Scientist: The target is the biotin carboxyl carrier protein subunit of a Micrococcales acetyl-CoA carboxylase, possibly just one domain: LRPLSRRGRMQRRLAERERASGPSQPEGRAPMPGSIVAVHVADGDVVHAGDPLVSIEAMKMEHPVLAPHDGTVHLLVALGDQVRRDQPVARVSEQETA

The starting antibody Fv, numbered sequentially along each chain, is: VH: QVQLQESGAELVRPGASVKLSCKASGYTSTNYFINWVKQRPGQGLEWIGNIYTRDGRTNYNQKFKDKATLTVDKSSNTAYIQLSSPTSEDSAVYYCTRNDSGVQYWGQGTTLTVSA VL: DIQLTQSPALMSASPGEKVTMTCSASSSVENIYWYQQKPRSSPKPWIYLTSRLASGVPARFSGSGSGTSYSLTISSMEAEDAATYYCQQTSDGPWTFGGGTKLELK

Modelled complex:
């Protein structure tokens, strides 16, 4: 298991491969089970790739989940929620028309 | 706790540019979006746009793109909305809002009156 | 733009009555947010992420819905619940609000 890092390279590659599996928009996913201890964005915010979305606490460490690409955030979790490995925590849609 | 203090009521003539402010305080993260919302008397609420304090990037409702300019001064934790060429249609209460870990905060609102 | 239509625009309820108001979206949204506004006051966050109560909101309030159809329910009306309620979507830009439901006592 590789924790989410500042580089985020592994996570980006996995997200790119998963986009072919079904959903029209990539998701930020929990890299491990834990609790949501920070929410860095609000539903509907427009983020850039690599912007932090939420932080998960596991084993006394905080692990950020980063935006896989630019787009609009759709939060699927809230502060205090328990999440499992690979659980979607936010969806980031690529198309933004104002 | 987060507090948003908006500038005081303004009375301006048409065409005289006006700048409203929203000062944030409290023990919270320093990188967040400030949203601006317009409410005309007897009307509902309209989202104008937002600005990210980390890098100053903005998102505008296209209806307001040529009317409003959003800026931020991070050293004073103050966000601004500047309204160009105001008309009577711009008379409204302007709110700033901010989210911090799922809690949404609203300023008290600034009433802008544009006299003809 | 996603249009939100709130129904009814105006309603009355006696103390103790169950109140339900709706918010209908012109296309599917992920979540609806609800705000309570009293005269001369800013809107107050009331329900976020469709069904979660903001801090300090009494447990008699609930929110539900999905897709294009959402509702706010008060299980037993109280006098302080008289206010205007707005719904909001943030799923697609520009973010939009409904026109409001004014809830009056009696």
């Amino acid at each position: 298991l590789r924790p989410l890092s500042r580089r985020g390279r592994m996570q980006r590659r996995l997200a790119e491969r998963e986009r072919a599996s079904g959903p029209s928009q990539p998701e930020g996913r929990a890299p491990m089970p834990g609790s949501i201890v920070a929410v860095h964005v609000a539903d509907g915010d427009v983020v850039h790739a690599g912007d932090p979305l939420v932080s998960i606490e596991a084993m006394k460490m905080e692990h950020p989940v980063l935006a896989p690409h630019d787009g609009t955030v759709h939060l699927l979790v809230a502060l205090g929620d328990q999440v499992r490995r690979d659980q979607p925590v936010a969806r980031v849609s690529e198309q933004e028309t104002a | 706790q987060v507090q948003l203090q908006e500038s005081g009521a303004e009375l301006v003539r048409p065409g005289a540019s006006v700048k409203l402010s929203c000062k944030a305080s409290g023990y919270t993260s320093t990188n967040y979006f400030i949203n601006w919302v317009k409410q005309r008397p007897g009307q509902g609420l309209e989202w104008i746009g937002n600005i990210y304090t980390r890098d100053g990037r903005t998102n505008y409702n296209q209806k307001f793109k040529d009317k409003a300019t959003l800026t931020v001064d991070k050293s004073s934790n103050t966000a601004y909305i500047q309204l160009s060429s105001p008309t009577s249609e711009d008379s409204a209460v302007y709110y700033c809002t901010r989210n911090d870990s799922g809690v949404q905060y609203w300023g008290q609102g600034t009433t802008l009156t544009v006299s003809a | 733009d996603i249009q939100l239509t709130q129904s009814p625009a105006l309603m009355s309820a006696s103390p103790g009555e169950k109140v339900t108001m709706t918010c209908s979206a012109s296309s599917s949204v992920e979540n609806i947010y609800w705000y309570q506004q009293k005269p001369r006051s800013s809107p107050k966050p009331w329900i976020y992420l469709t069904s979660r109560l903001a801090s300090g909101v009494p447990a008699r309030f609930s929110g539900s819905g999905s897709g294009t159809s959402y509702s706010l329910t008060i299980s037993s009306m109280e006098a302080e619940d008289a206010a205007t309620y707005y719904c909001q979507q943030t799923s697609d830009g520009p973010w939009t609000f409904g026109g409001g439901t004014k809830l009056e006592l009696k």

What is the site like?

Colleague: It spans target strands and loops, mixing hydrophobic residues such as V39, V46, L75 and L79 with acidic D43, D45, D51 and D81. All structures and outcomes here are computed predictions, not assay measurements.

Scientist: What does light-chain R to I at position 52, in CDR-L2, do?

Colleague: The modelled interaction gets weaker. Arginine rests against target A78 and forms a salt bridge with target D81. Isoleucine cannot pair with that charge, a plausible cause, though this mutant's pose is too uncertain to interpret.

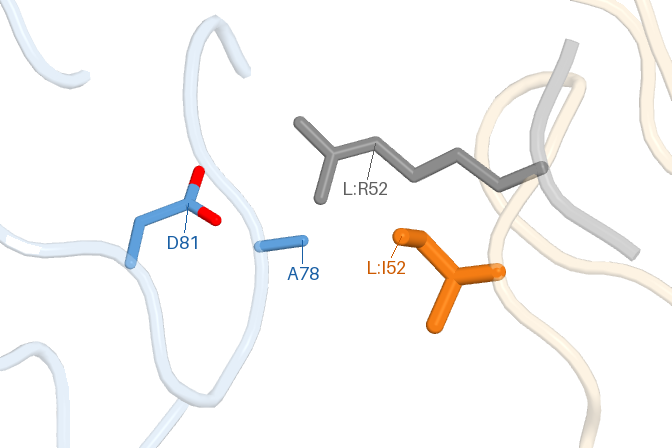
Light-chain R to I at position 52 near target A78 and D81, with the old side chain gray, the new orange and target residues blue. The close-ups each come from a single predicted structure, whose polar contacts are dashed; the text follows the consensus of the predictions, so the two can differ.

Scientist: How about heavy-chain F to Y at position 33, with light-chain T to S at 90 and G to L at 93?

Colleague: The predicted effect is strongly positive, making this the parent sequence. In CDR-H1, tyrosine keeps phenylalanine's contact with target D45, adds packing against V46 and hydrogen-bonds to its backbone. In CDR-L3, serine preserves threonine's hydrogen bonding to target D43, while leucine grazes V46 where glycine had no steady contact. Heavy-chain R57 also gains a hydrogen bond to target H48. This mutant alone cannot apportion the credit.

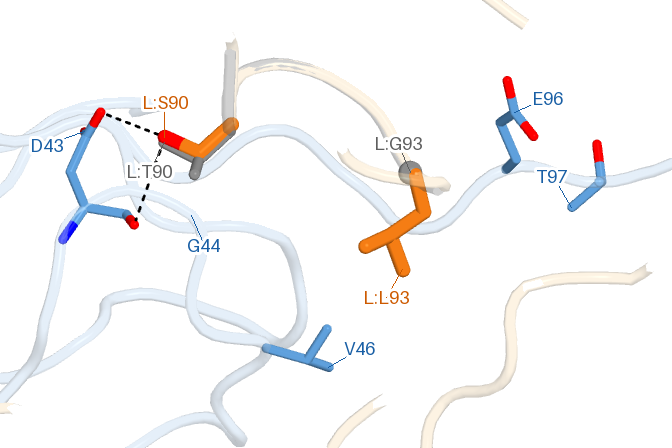
Light-chain T to S at position 90 and G to L at 93, with target D43, G44 and V46.

Scientist: And light-chain L to N at position 49, in CDR-L2?

Colleague: That has a negative predicted effect. Leucine lies against target L75, whereas asparagine only brushes L75 and D43. A polar amide is probably a poor partner for that hydrophobic side chain.

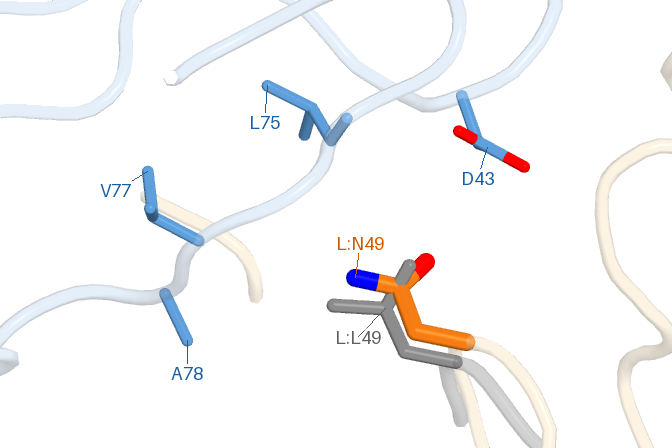
Light-chain L to N at position 49, with target D43 and L75.

Scientist: What about heavy-chain S to N at position 101, in CDR-H3?

Colleague: The modelled interaction gets stronger, and the change joins the parent sequence. Serine only skims target V39 and L79. Asparagine hydrogen-bonds to the V39 backbone and settles against L79, so its extra reach seems useful.

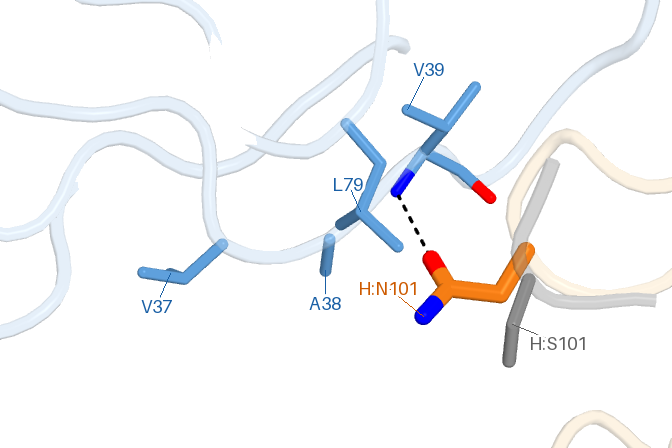
Heavy-chain S to N at position 101, with target V39 and L79.

Scientist: Suppose the light chain goes back from L to G at position 93.

Colleague: The predicted effect is negative. The faint contact with target V46 disappears, and light-chain W95 stops packing against target G44. This isolates a contribution from leucine, which may support the loop's shape better than flexible glycine.

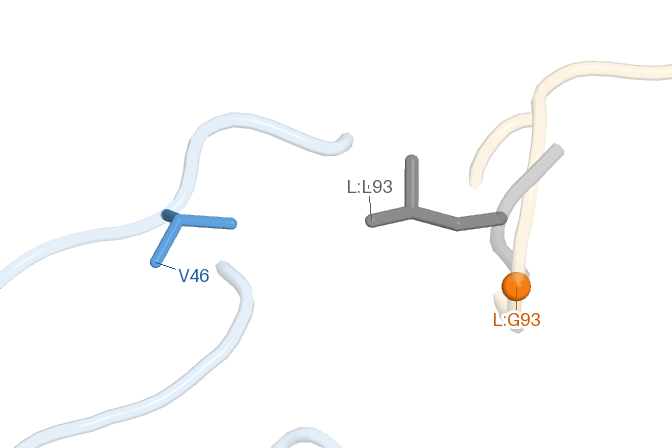
Light-chain L to G at position 93, with target V46.

Scientist: What happens with light-chain S to L at position 90?

Colleague: It weakens the modelled interaction. Serine hydrogen-bonds to the side chain and backbone of target D43. Leucine still touches D43 but loses that bonding, probably leaving the carboxylate less well satisfied.

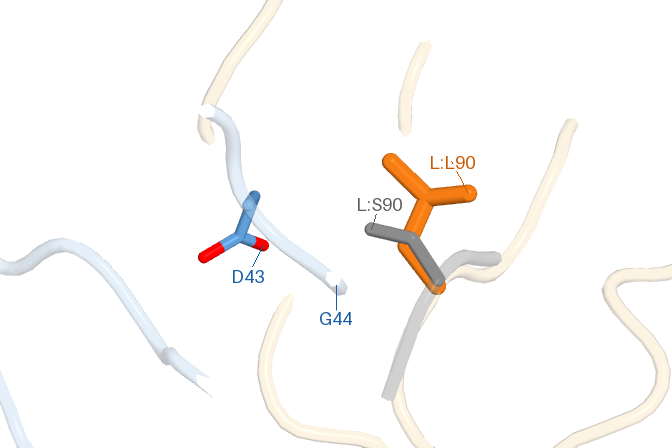
Light-chain S to L at position 90, with target D43 and G44.

Scientist: And heavy-chain Y to H at position 33?

Colleague: The modelled interaction gets weaker. Histidine stays against target D45 and gains a hydrogen bond to it, but gives up tyrosine's packing and backbone hydrogen bond at V46. Reaching V46 appears to be worth more.

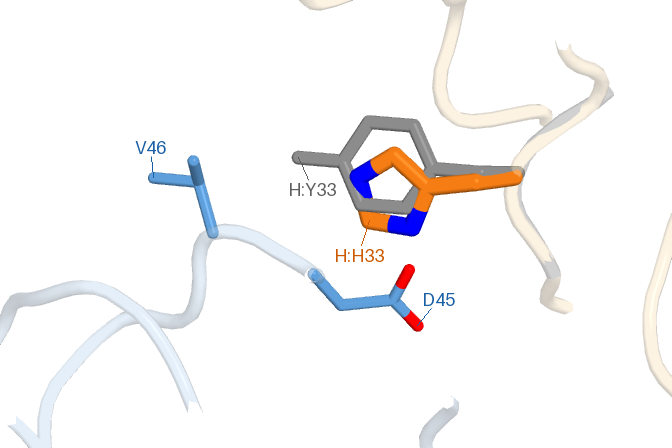
Heavy-chain Y to H at position 33, with target D45 and V46.

Scientist: How does light-chain S to K at position 90 fare?

Colleague: Its predicted effect is negative. Despite their opposite charges, lysine forms no salt bridge with target D43. Like leucine, it merely leans on it, losing serine's hydrogen bonding. The position seems to suit a short hydroxyl side chain.

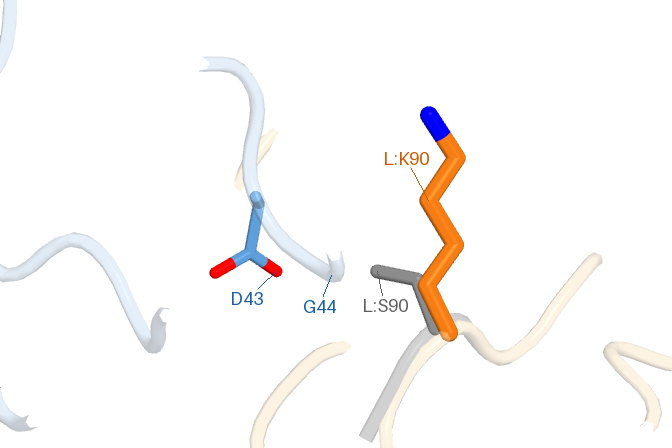
Light-chain S to K at position 90, with target D43 and G44.

Scientist: What of light-chain Y to H at position 33, in CDR-L1?

Colleague: Here the modelled interaction gets stronger, so histidine enters the parent sequence. Both rings lie against target D43 and hydrogen-bond to it. The smaller ring might fit better, but the contacts do not explain the gain.

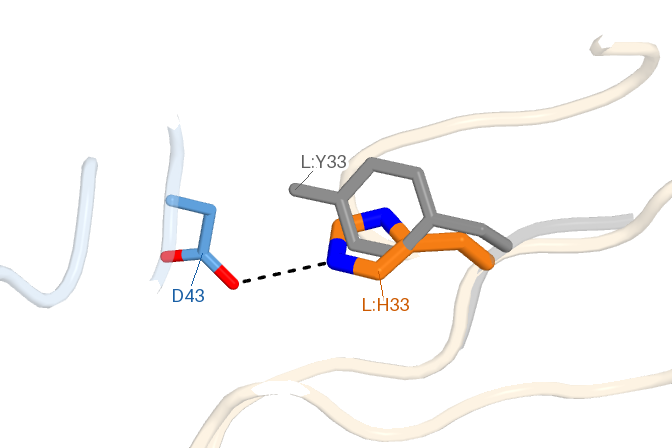
Light-chain Y to H at position 33, with target D43.

Scientist: And heavy-chain R to K at position 54, in CDR-H2?

Colleague: The predicted effect is about neutral, and the parent sequence stays. Arginine only grazes target D51, and lysine has no steady contact, so there is apparently little to lose.

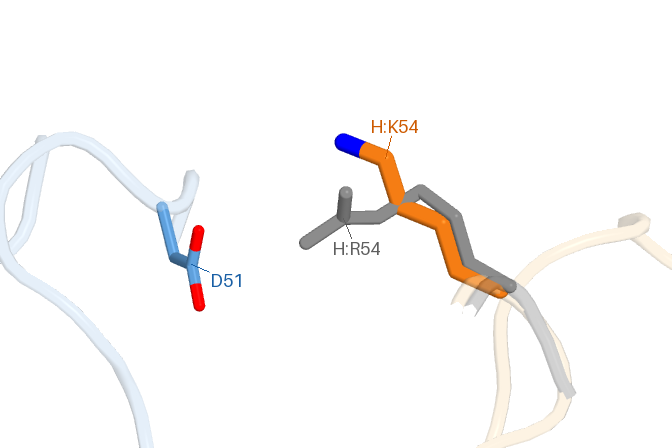
Heavy-chain R to K at position 54, with target D51.

Scientist: What does heavy-chain N to D at position 101 do?

Colleague: It makes the modelled interaction weaker. Aspartate keeps the hydrogen bond to target V39's backbone and the packing against L79, so the contacts give no reason. Placing a charge beside hydrophobic residues on an acidic surface may be costly.

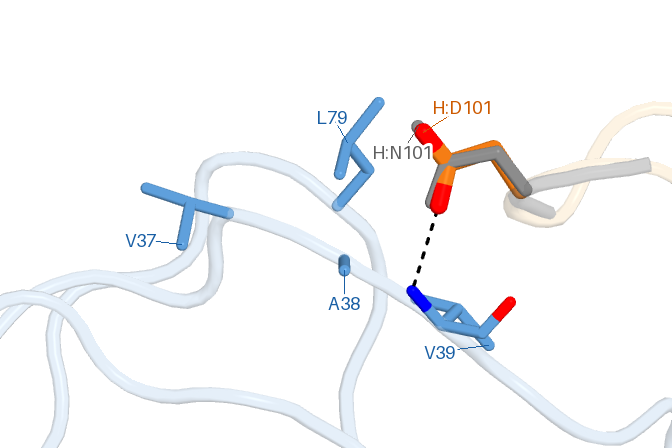
Heavy-chain N to D at position 101, with target V39 and L79.

Scientist: How about light-chain R to N at position 52?

Colleague: The predicted effect is negative. Short, neutral asparagine loses the salt bridge to target D81 and hardly reaches A78. Together with the isoleucine mutant, this suggests that arginine's length and charge matter.

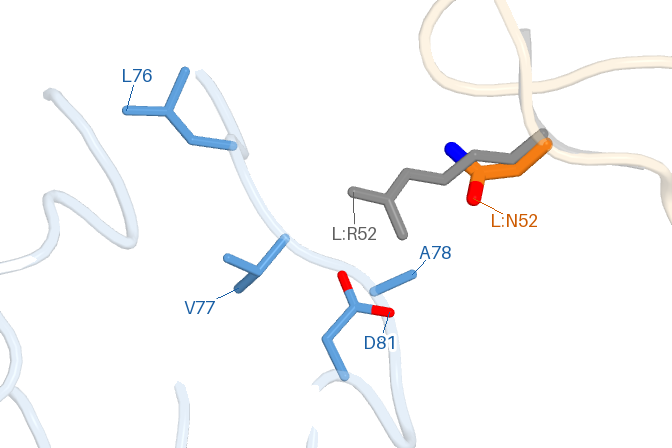
Light-chain R to N at position 52, with target A78 and D81.

Scientist: Take heavy-chain G to S at position 102, with light-chain R to Y at 52 and S to T at 91.

Colleague: The modelled interaction gets much weaker, and the pose shifts. Tyrosine contacts target A78 and D81, but a hydrogen bond replaces the salt bridge. Serine in CDR-H3 adds a faint touch of target L79 to glycine's with V39. Threonine in CDR-L3 presses against target H74, where serine only brushed T72 and H74. Losing arginine fits the earlier pattern, but no change is isolated.

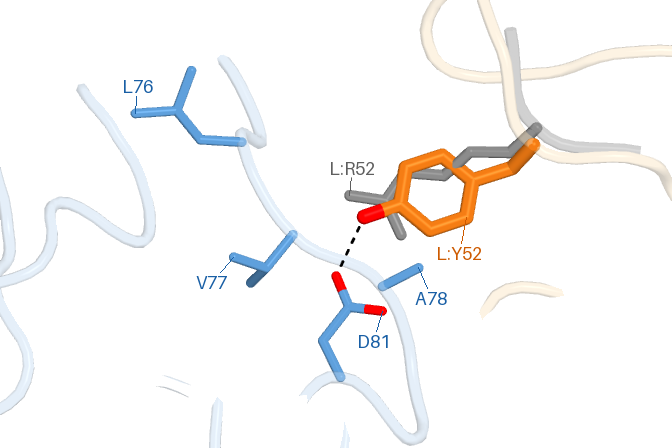
Light-chain R to Y at position 52, with target A78 and D81.

Scientist: What about heavy-chain N to D at position 99 and N to Q at 101, plus light-chain H to Y at 33?

Colleague: The predicted effect is strongly negative. Glutamine keeps the hydrogen bond to target V39's backbone but loses L79. Aspartate in CDR-H3 still meets target A42, now bringing negative charge toward an acidic loop. Tyrosine keeps the contacts with target D43 but undoes an earlier gain. Any of these could contribute.

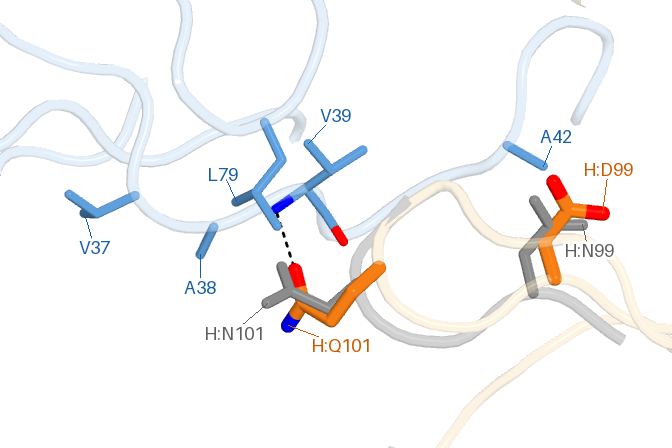
Heavy-chain N to Q at position 101 and N to D at 99, with target V39, A42 and L79.

Scientist: And heavy-chain R to H at position 57 and N to S at 101, with light-chain N to A at 31?

Colleague: A much weaker modelled interaction results, with a shifted pose. In CDR-H2, histidine still lies against target H48, but loses arginine's salt bridge to D51 and hydrogen bonds to H48 and the V46 backbone. Serine bonds to target V39 backbone to backbone and loses L79. Alanine in CDR-L1 keeps a faint contact with target D43 but drops the one with L75. Arginine's lost network is a likely contributor, though not separately tested.

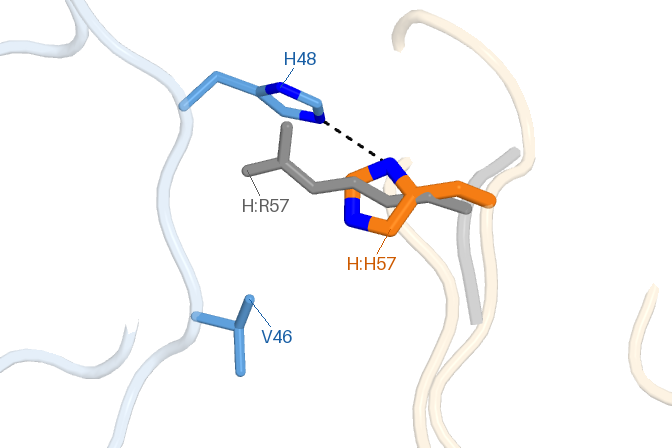
Heavy-chain R to H at position 57, with target V46 and H48 and the old binder laid onto the new pose.

Scientist: What comes of heavy-chain N to D at position 99, with light-chain S to R at 27 and S to D at 28?

Colleague: The predicted effect is negative. Position 99 keeps its contact with target A42, and neither CDR-L1 position steadily touches the target before or after, so contacts leave this unexplained. Aspartate near the acidic loop is a suspect, but it never appears alone.

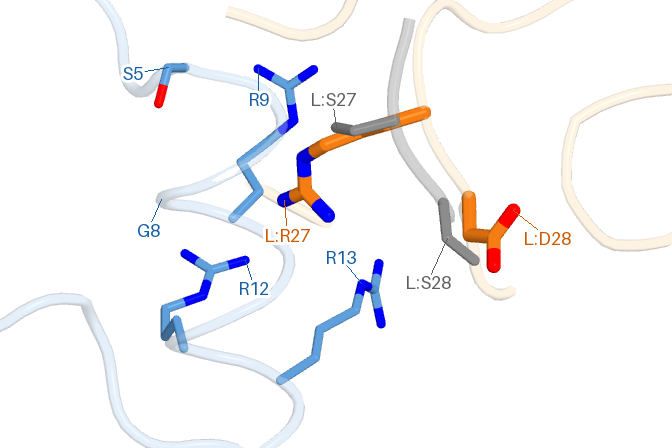
Light-chain S to R at position 27 and S to D at 28, with target R9, R12 and R13.

Scientist: Which design is best overall?

Colleague: The one combining heavy-chain Y33 and N101 with light-chain H33, S90 and L93. Its modelled interaction is much stronger than the starting design's, and its interface is confidently predicted: VH: QVQLQESGAELVRPGASVKLSCKASGYTSTNYYINWVKQRPGQGLEWIGNIYTRDGRTNYNQKFKDKATLTVDKSSNTAYIQLSSPTSEDSAVYYCTRNDNGVQYWGQGTTLTVSA VL: DIQLTQSPALMSASPGEKVTMTCSASSSVENIHWYQQKPRSSPKPWIYLTSRLASGVPARFSGSGSGTSYSLTISSMEAEDAATYYCQQSSDLPWTFGGGTKLELK

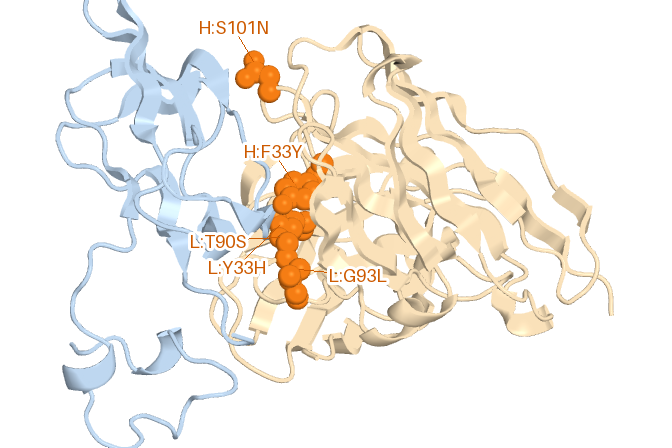
The final complex, target pale blue and binder pale orange, with side chains that differ from the start as orange spheres.

Scientist: So what does this target want from a binder?

Colleague: The predictions favor arginines at light-chain 52 and heavy-chain 57, pairing with target D81 and D51. Around target D43, they favor histidine at light-chain 33 and a small hydroxyl at light-chain 90. Heavy-chain Y33 and N101 combine packing with hydrogen bonds to the target backbone at V46 and V39. Leucine suits light-chain 49, against target L75, and light-chain 93, apparently helping light-chain W95 meet target G44. Light-chain E30 pairs with target R91 and heavy-chain N99 contacts target A42, though neither is tested alone.

The predictions disfavor losing those arginine salt bridges, long side chains at light-chain 90, histidine at heavy-chain 33, asparagine at light-chain 49, glycine at light-chain 93, and aspartate at heavy-chain 101 or possibly 99.